# Editing an antibody Fv against CutA

The target is the periplasmic divalent cation tolerance protein CutA from Alphaproteobacteria.

Target sequence: MTEAAKGVIVLYTTWPDRESVERAAGRLLEDRLIACANILGESRSIYRWEGEVQSEREIIALFKTSAGAAERTRDALLALHPYDEPCILALESTAPLSASGFTDWVREQTA

Starting Fv, numbered sequentially within VH and within VL: VH: EVQLVQSGAEVKKPGESLKISCKGSGYSFSRSFLGWVRQMPGKGLEWMGIIMTSYSIIRYSPSFQGQVTISADKSISTAYLQWSSLKASDTAMYYCARPSKRDVYSGLAIWGQGTMVTVSS VL: DIQMTQSPSTLSASVGDRVTITCRASQSIYSYLAWYQQRPGKAPKLLIYKASTLESGVPSRFSGSGSGTEFTLTISSLQPDDFATYYCQHVGYFETPSTFGQGTKVEIK

Folding the sequences together gives this model.
Amino acid sequence: MTEAAKGVIVLYTTWPDRESVERAAGRLLEDRLIACANILGESRSIYRWEGEVQSEREIIALFKTSAGAAERTRDALLALHPYDEPCILALESTAPLSASGFTDWVREQTA
Amino acid sequence: EVQLVQSGAEVKKPGESLKISCKGSGYSFSRSFLGWVRQMPGKGLEWMGIIMTSYSIIRYSPSFQGQVTISADKSISTAYLQWSSLKASDTAMYYCARPSKRDVYSGLAIWGQGTMVTVSS
Amino acid sequence: DIQMTQSPSTLSASVGDRVTITCRASQSIYSYLAWYQQRPGKAPKLLIYKASTLESGVPSRFSGSGSGTEFTLTISSLQPDDFATYYCQHVGYFETPSTFGQGTKVEIK
């Protein structure tokens, strides 16, 4: 089921502030790499970095793209992200259980 | 402890090549930005460029684009600044520096000791 | 490119004085501004990042304020170790390069 496994891809990402993610979303839309971005409110991120537990405020963003554009979108995100090793996590949708009109629209916007 | 240790002072003639180094220790070198800053004698700080070491993405100041090469060897936790042909105007102190946090917008918190480069006939 | 202009270029002050240094950006940099101190013969030291966040280990007499195009570093009561040169920096990344201001030398009066 290659097509079912390659439906809409949701890129789960985290950002240090709203300004950086909004600029990234604008650029990805301009380049037709995503169909839309959902920028959530602030979250509290707790993680270990360089031996110390951190507690930082982050912005979570979900980018909707097609399977065909996902790799280019990941590479563009790596190039513009303010973290050296950013959270960019690709989540597959189940195409037969997704609304087909929305899935088609995502493909059209990222063609 | 996090440290950046730079290679020693250099005395060169115009036209010679040069590669200076910045070795990081006490942290995951391949997961941190590393930048280069020039300071000519008696002058202010100049941002030269930065490398995103995870993926070897490099950004230069327009003033330094094509004038120097920034690179890294992750296997030995070392960044480099390189000239193919030095000019007398390249006489300066060169610093490497990195953020203390993973966010590049947190500024340059950790600095190497500097490498003095003198270019004279 | 974004130009950063500091004022004054040189400032004479006495221990205990309140010192204010201004940094102006040629266009909005939001809050992506850092302040550094450099003593003679030493590498720069980060004081403030994101306009107003104090770096760990930096004395609380240092504070930063501003956003957009106008930023201020304040030393509330100048100490002997504070006679140094101070730099602001627009911290850029994917759209614009970083740039330093030209520096402000704080000298003993």
């Amino acid at each position: 089921m290659t097509e079912a496994a390659k439906g809409v891809i949701v890129l789960y990402t985290t950002w240090p502030d709203r300004e950086s993610v909004e600029r990234a979303a604008g650029r990805l839309l301009e380049d037709r790499l995503i169909a839309c971005a959902n920028i959530l409110g602030e979250s509290r991120s707790i993680y270990r970095w360089e031996g110390e537990v951190q507690s930082e405020r982050e912005i979570i963003a979900l980018f909707k793209t097609s399977a065909g554009a996902a790799e280019r979108t990941r590479d563009a995100l790596l190039a513009l992200h303010p973290y050296d090793e950013p959270c960019i996590l690709a989540l597959e949708s189940t195409a037969p259980l997704s609304a087909s009109g929305f899935t088609d629209w995502v493909r059209e916007q990222t063609a | 402890e996090v440290q950046l240790v730079q290679s020693g002072a250099e005395v060169k003639k115009p036209g010679e090549s040069l590669k200076i180094s910045c070795k990081g220790s006490g942290y995951s070198f391949s997961r941190s930005f590393l930048g280069w800053v020039r300071q000519m004698p008696g002058k202010g700080l100049e941002w030269m460029g930065i490398i995103m070491t995870s993926y070897s993405i490099i950004r230069y100041s327009p003033s330094f684009q094509g004038q120097v090469t920034i690179s890294a060897d992750k296997s030995i936790s070392t960044a480099y600044l390189q000239w193919s042909s030095l000019k007398a105007s390249d006489t300066a102190m060169y610093y490497c520096a990195r953020p203390s946090k993973r966010d590049v917008y947190s500024g340059l918190a950790i600095w190497g000791q500097g490498t003095m480069v003198t270019v004279s006939s | 490119d974004i130009q950063m202009t500091q004022s004054p270029s040189t400032l004479s002050a006495s221990v205990g004085d309140r010192v204010t240094i201004t940094c102006r950006a040629s266009q909005s940099i939001y809050s992506y501004l850092a302040w550094y101190q450099q003593r003679p013969g030493k590498a720069p030291k980060l004081l403030i990042y994101k306009a107003s966040t104090l770096e760990s280990g930096v004395p609380s007499r240092f504070s930063g304020s501003g956003s957009g195009t106008e930023f201020t570093l304040t030393i509330s009561s100048l100490q002997p170790d504070d006679f140094a040169t101070y730099y602001c920096q627009h911290v850029g990344y994917f759209e614009t390069p970083s740039t330093f201001g030209q520096g402000t030398k704080v000298e003993i009066k």

All structures here are computed rather than measured, as is every verdict on whether an edit strengthens, weakens or maintains binding.

## The VH loops and VL CDR-L1

Problem 1. With the starting design as the reference, what does VH F33Y/M52K/S54A do?

Solution. The edits are predicted to be tolerated, and the reference stays. VH Y33 and K52 add hydrogen bonds to the target backbone between L78 and Y83, where the old nonpolar side chains only packed. However, VH A54 lacks the hydroxyl that bonded to target D84 and E85, and VH R31 and K101 lose their salt bridges. Gains and losses may cancel.

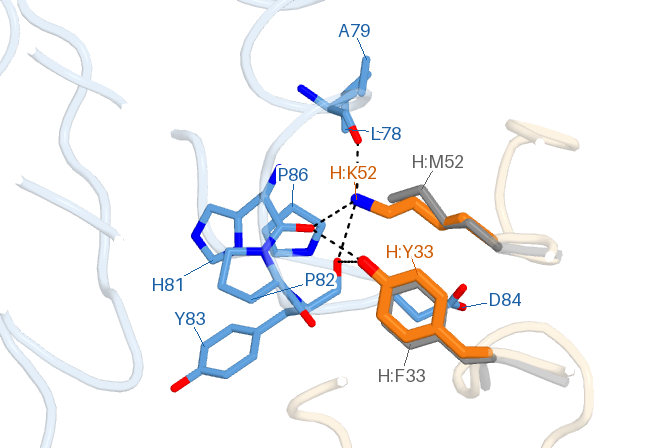
VH F33Y/M52K beside target L78, H81, P82, Y83 and D84, with old side chains gray, new ones orange and target residues blue. The close-ups each come from a single predicted structure, whose polar contacts are dashed; the text counts only contacts that most of the models share.

Problem 2. How does VH S32T fare together with VL Y30W/Y32K?

Solution. By the model, binding is about as likely as before, so nothing carries forward. VH T32 keeps the backbone hydrogen bond to target D84. In CDR-L1, W30 extends its packing from target E19 to R23, while K32 exchanges a hydrogen bond and packing at target D17 for salt bridges with D17 and E19. This seems an even trade.

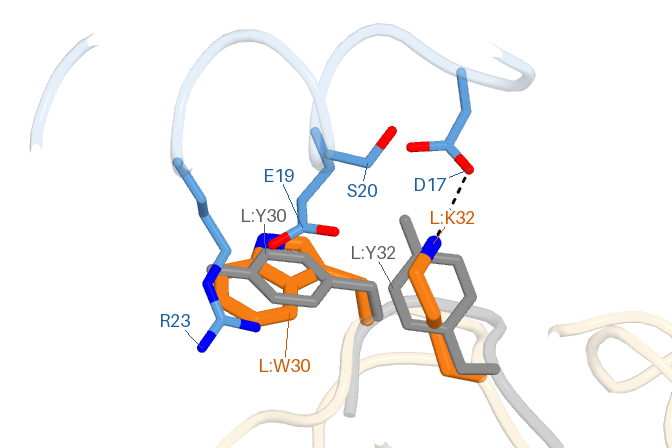
VL Y30W/Y32K near target D17, E19, S20 and R23.

Problem 3. What follows from VH T53I, in CDR-H2?

Solution. This edit is predicted to stabilize the complex and gives the new reference. The backbone of VH T53 bonded to target D84, whereas I53 makes no lasting contact. VH S32 and F33 also release their backbone bonds to D84, while VH R102 gains one and VH M52 now packs against target P86. The benefit may come indirectly, from the loops resettling.

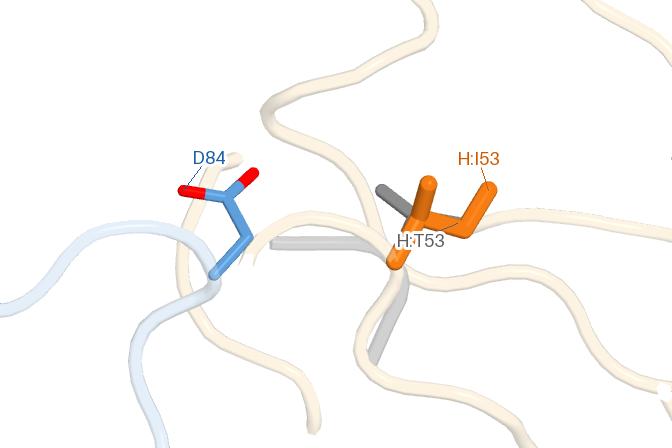
VH T53I near target D84.

## The VH contacts around target residues 78–86

Problem 4. What happens when VH R59W/R102Y replaces arginines with aromatics?

Solution. The pair is predicted to be severely damaging and is dropped. In the reference, R59 in CDR-H2 hydrogen-bonds to the backbone of target A79. R102 in CDR-H3 pairs with target E58, rests against Y83 and bonds to the backbone of D84 and E85. The variant cannot be placed reliably, so its contacts are unknown. Losing charge and flexible reach is a plausible cause, but neither edit is isolated.

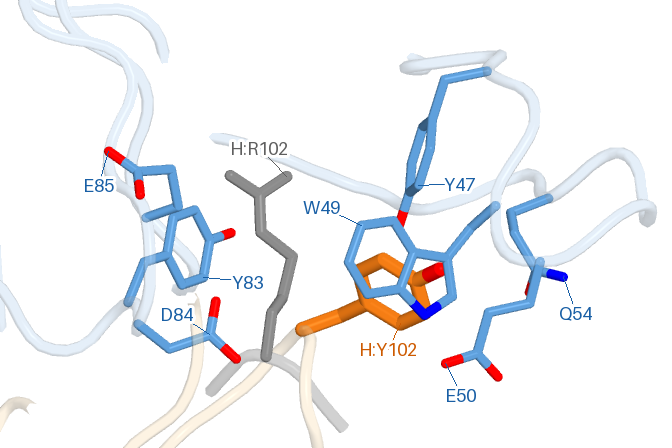
VH R102Y, overlaid on the reference's pose, near target Y47, W49, Y83, D84 and E85.

Problem 5. How does the complex respond to VH R31K/M52R?

Solution. Binding is predicted to diminish, and the reference stands. In CDR-H1, K31 only grazes target E85, which R31 packed against. VH R52 trades packing on target P86 for hydrogen bonds to the backbone of L78, Y83 and D84, but VH I57 loses its hold on target L78 and A79. The broad guanidinium group may crowd this neighbour away.

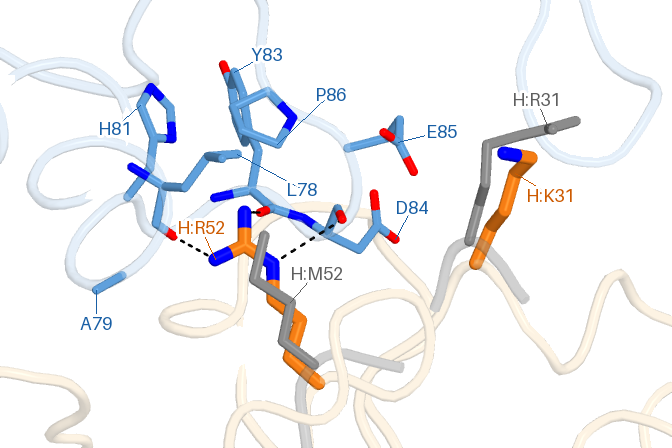
VH R31K/M52R near target L78, Y83, D84, E85 and P86.

Problem 6. What if the edits stay within CDR-H1, as in VH Y27I/R31K?

Solution. The model finds them neutral, and they are not kept. VH Y27 only brushed target E50, so little is lost when I27 makes no lasting contact. VH K31 again loosens from target E85, and VH S28 picks up packing on target W49. Since R31K is tolerated here, M52R is the likelier cause of the previous trial's loss.

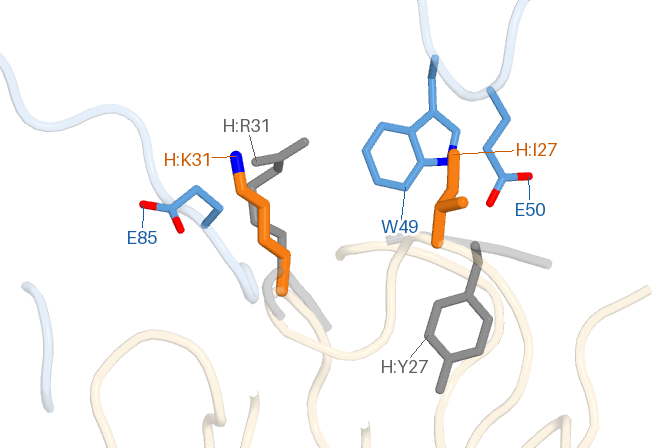
VH Y27I/R31K near target W49, E50 and E85.

Problem 7. What comes of replacing tyrosines through VH Y27F/Y55E and VL Y32I?

Solution. The set is predicted to destabilize the complex greatly and is discarded. VH F27 remains marginal at target E50. VH E55 still packs on target L78 but loses the tyrosine's packing and hydrogen bond with E85, whose negative charge may repel it. VL I32 cannot hydrogen-bond to target D17 and keeps only a faint touch on R23. Either of these last edits could explain the loss.

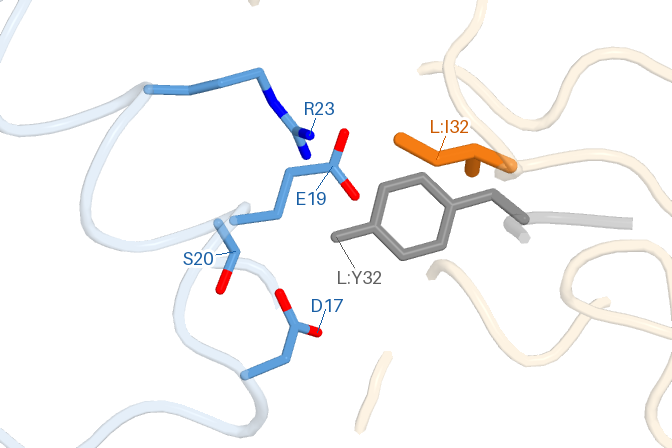
VL Y32I near target D17, E19, S20 and R23.

Problem 8. What is the effect of VH M52W alone?

Solution. By the model, this variant is far less likely to bind, so the reference holds. Where methionine packed only on target P86, tryptophan adds L78 and D84, including a hydrogen bond to the D84 backbone. Yet VH I57 leaves target L78 and A79, and VH R59 loses its bond to A79. As with arginine, a bulky side chain seems to gain contacts at its neighbours' expense.

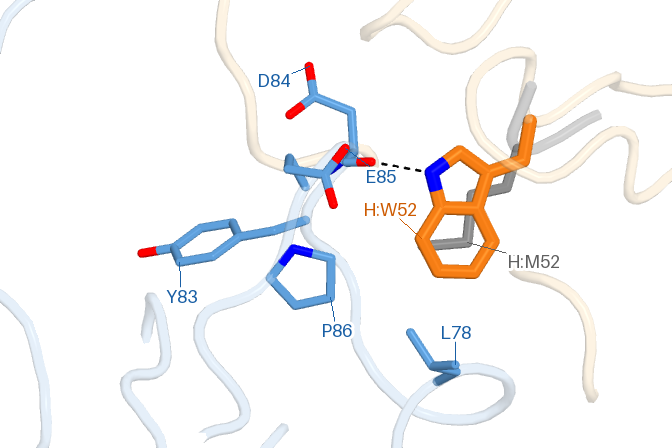
VH M52W among target L78, Y83, D84, E85 and P86.

Problem 9. Elsewhere in CDR-H2, what does VH S54N/I57G do?

Solution. It is predicted to diminish binding and is not adopted. VH N54 preserves serine's hydrogen bond to target E85, but VH G57 has no side chain to cover target L78 and A79. That lost hydrophobic packing is the likelier cause, and it echoes the trials with bulky residues at VH 52.

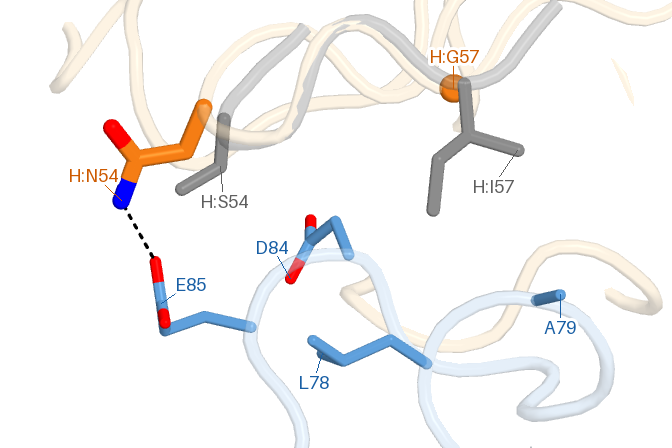
VH S54N/I57G near target L78, A79, D84 and E85.

Problem 10. Does VH K101R, in CDR-H3, make a difference?

Solution. Predicted binding hardly moves, and the reference is unchanged. Both residues are positive and both merely skim target D84, which probably leaves little to choose between them.

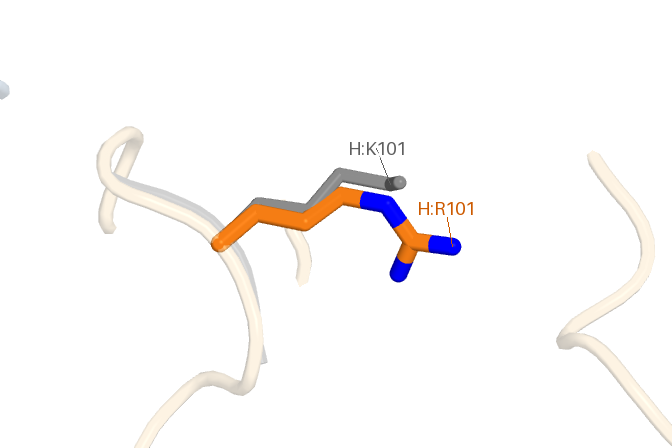
VH K101R, with no target residue close enough to be drawn.

Problem 11. How does VH M52K/S54A fare on the current reference?

Solution. The pair is predicted to boost binding and joins VH T53I in the reference. VH K52 gives up target P86, packs on D84 and hydrogen-bonds to the backbone of L78, H81 and Y83. Its slender chain plausibly delivers an amine to these carbonyls without dislodging VH I57. VH A54 loses the hydrogen bond to target E85, and the bond to the target A79 backbone passes from VH R59 to VL Y93. The first trial also included F33Y and lacked T53I, and either difference could explain its neutral result.

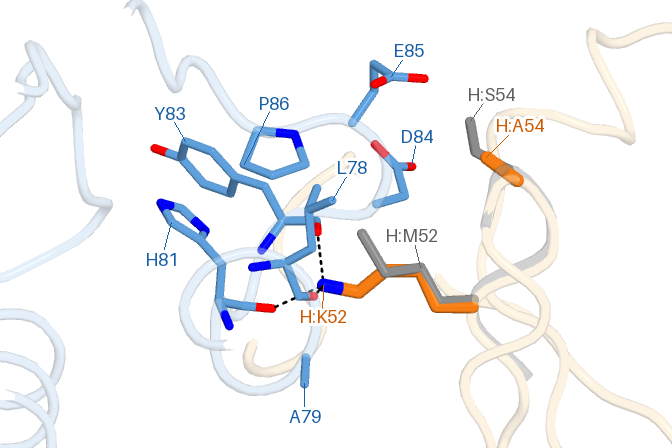
VH M52K/S54A near target L78, H81, Y83, D84 and E85.

## The loops around target R23

Problem 12. What results from VL Y30F/Y32R/Y93T?

Solution. These edits are predicted to be damaging and are left behind. VL F30 still packs on target E19. VL R32 forms a salt bridge with target D17 but sits close to the like-charged R23. In CDR-L3, the small T93 loses tyrosine's packing on target L80 and H81 and its bond to A79, while VL F94 comes off target R27 and L80. Since lysine at VL 32 was tolerated in an earlier combination, lost packing may matter more than charge.

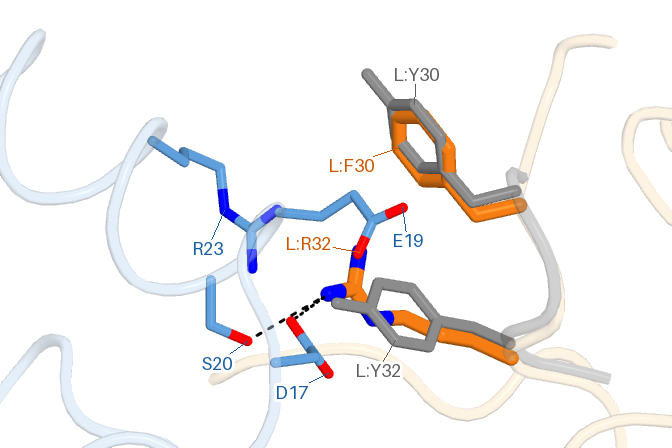
VL Y30F/Y32R near target D17, E19, S20 and R23.

Problem 13. What does VL G92D do in CDR-L3?

Solution. It is predicted to be tolerated without gain, so the reference stays. Glycine made no lasting contact, whereas aspartate forms a salt bridge with target R23. VH R59 and Y105 also gain contacts, but VL Y93 loses target A79, L80 and H81, which may offset these additions.

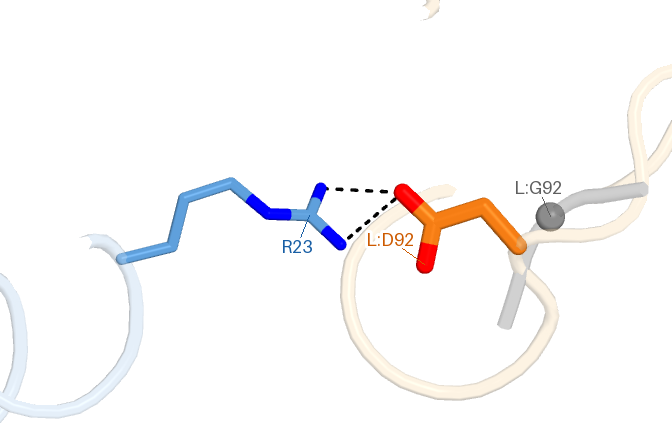
VL G92D beside target R23.

Problem 14. And what does VH Y105D do together with VL V91A/G92D?

Solution. The combination is predicted to be advantageous and becomes the reference. VH D105, in CDR-H3, gives up tyrosine's hydrogen bond to target R23 and most of its packing on P82. VL 91 has no lasting target contact before or after. VL D92 again pairs with target R23, but this time VL Y93 keeps its contacts. VL K50 also gains a salt bridge with target D17, and VH R59 regains target A79. The smaller side chains may give the loops room to settle. G92D alone was neutral, so the gain needs at least one companion edit.

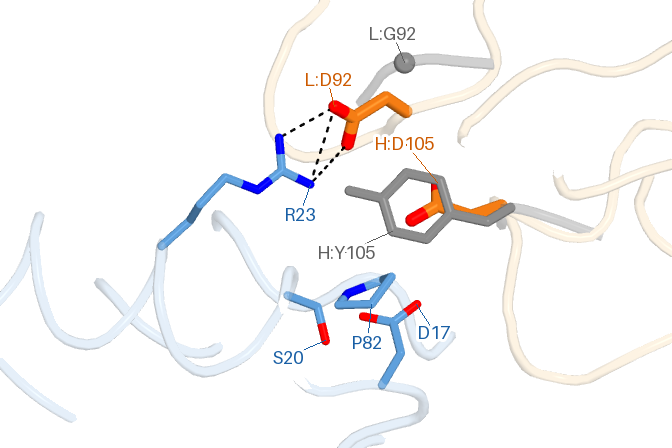
VH Y105D and VL G92D near target D17, S20, R23 and P82.

## What the target wants

The best design carries VH M52K/T53I/S54A/Y105D and VL V91A/G92D. By the model, it is far more likely to bind than the starting design, and its interface is predicted with confidence.

Final sequence: VH: EVQLVQSGAEVKKPGESLKISCKGSGYSFSRSFLGWVRQMPGKGLEWMGIIKIAYSIIRYSPSFQGQVTISADKSISTAYLQWSSLKASDTAMYYCARPSKRDVDSGLAIWGQGTMVTVSS VL: DIQMTQSPSTLSASVGDRVTITCRASQSIYSYLAWYQQRPGKAPKLLIYKASTLESGVPSRFSGSGSGTEFTLTISSLQPDDFATYYCQHADYFETPSTFGQGTKVEIK

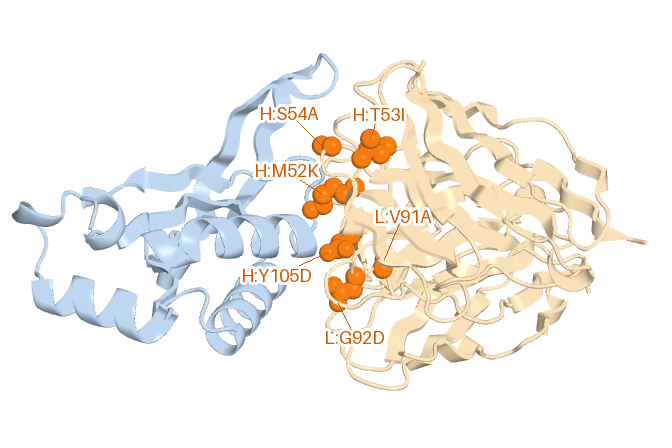
The whole final complex, with the target pale blue, the binder pale orange and side chains that differ from the start as orange spheres.

Along target residues 78–85, the predictions favor a slender hydrogen-bond donor, lysine, at VH 52, alongside isoleucine at VH 53 and alanine at VH 54. Around it they favor hydrophobic and aromatic cover: VH I57 on target L78 and A79, VH Y55 on target L78 and E85, VH F33 on target P82 to D84, and VL Y93 and F94 on target L80.

The modelled interface also matches charges. VH R102 pairs with target E58, VH R98 with target E50, VL K50 with target D17, and VL D92 with target R23, the last helping only in company with smaller residues at VH 105 and VL 91. VL Y32 hydrogen-bonds to target D17, while VH 27, 31 and 101 appear permissive.

The predictions argue against bulk at VH 52. From combined edits, they also caution against shrinking VH I57 or VL Y93, placing an acid at VH 55 or isoleucine at VL 32, and replacing VH R59 and R102 with aromatics. New contacts tend to be favored only when the packing around target L78 to H81 survives.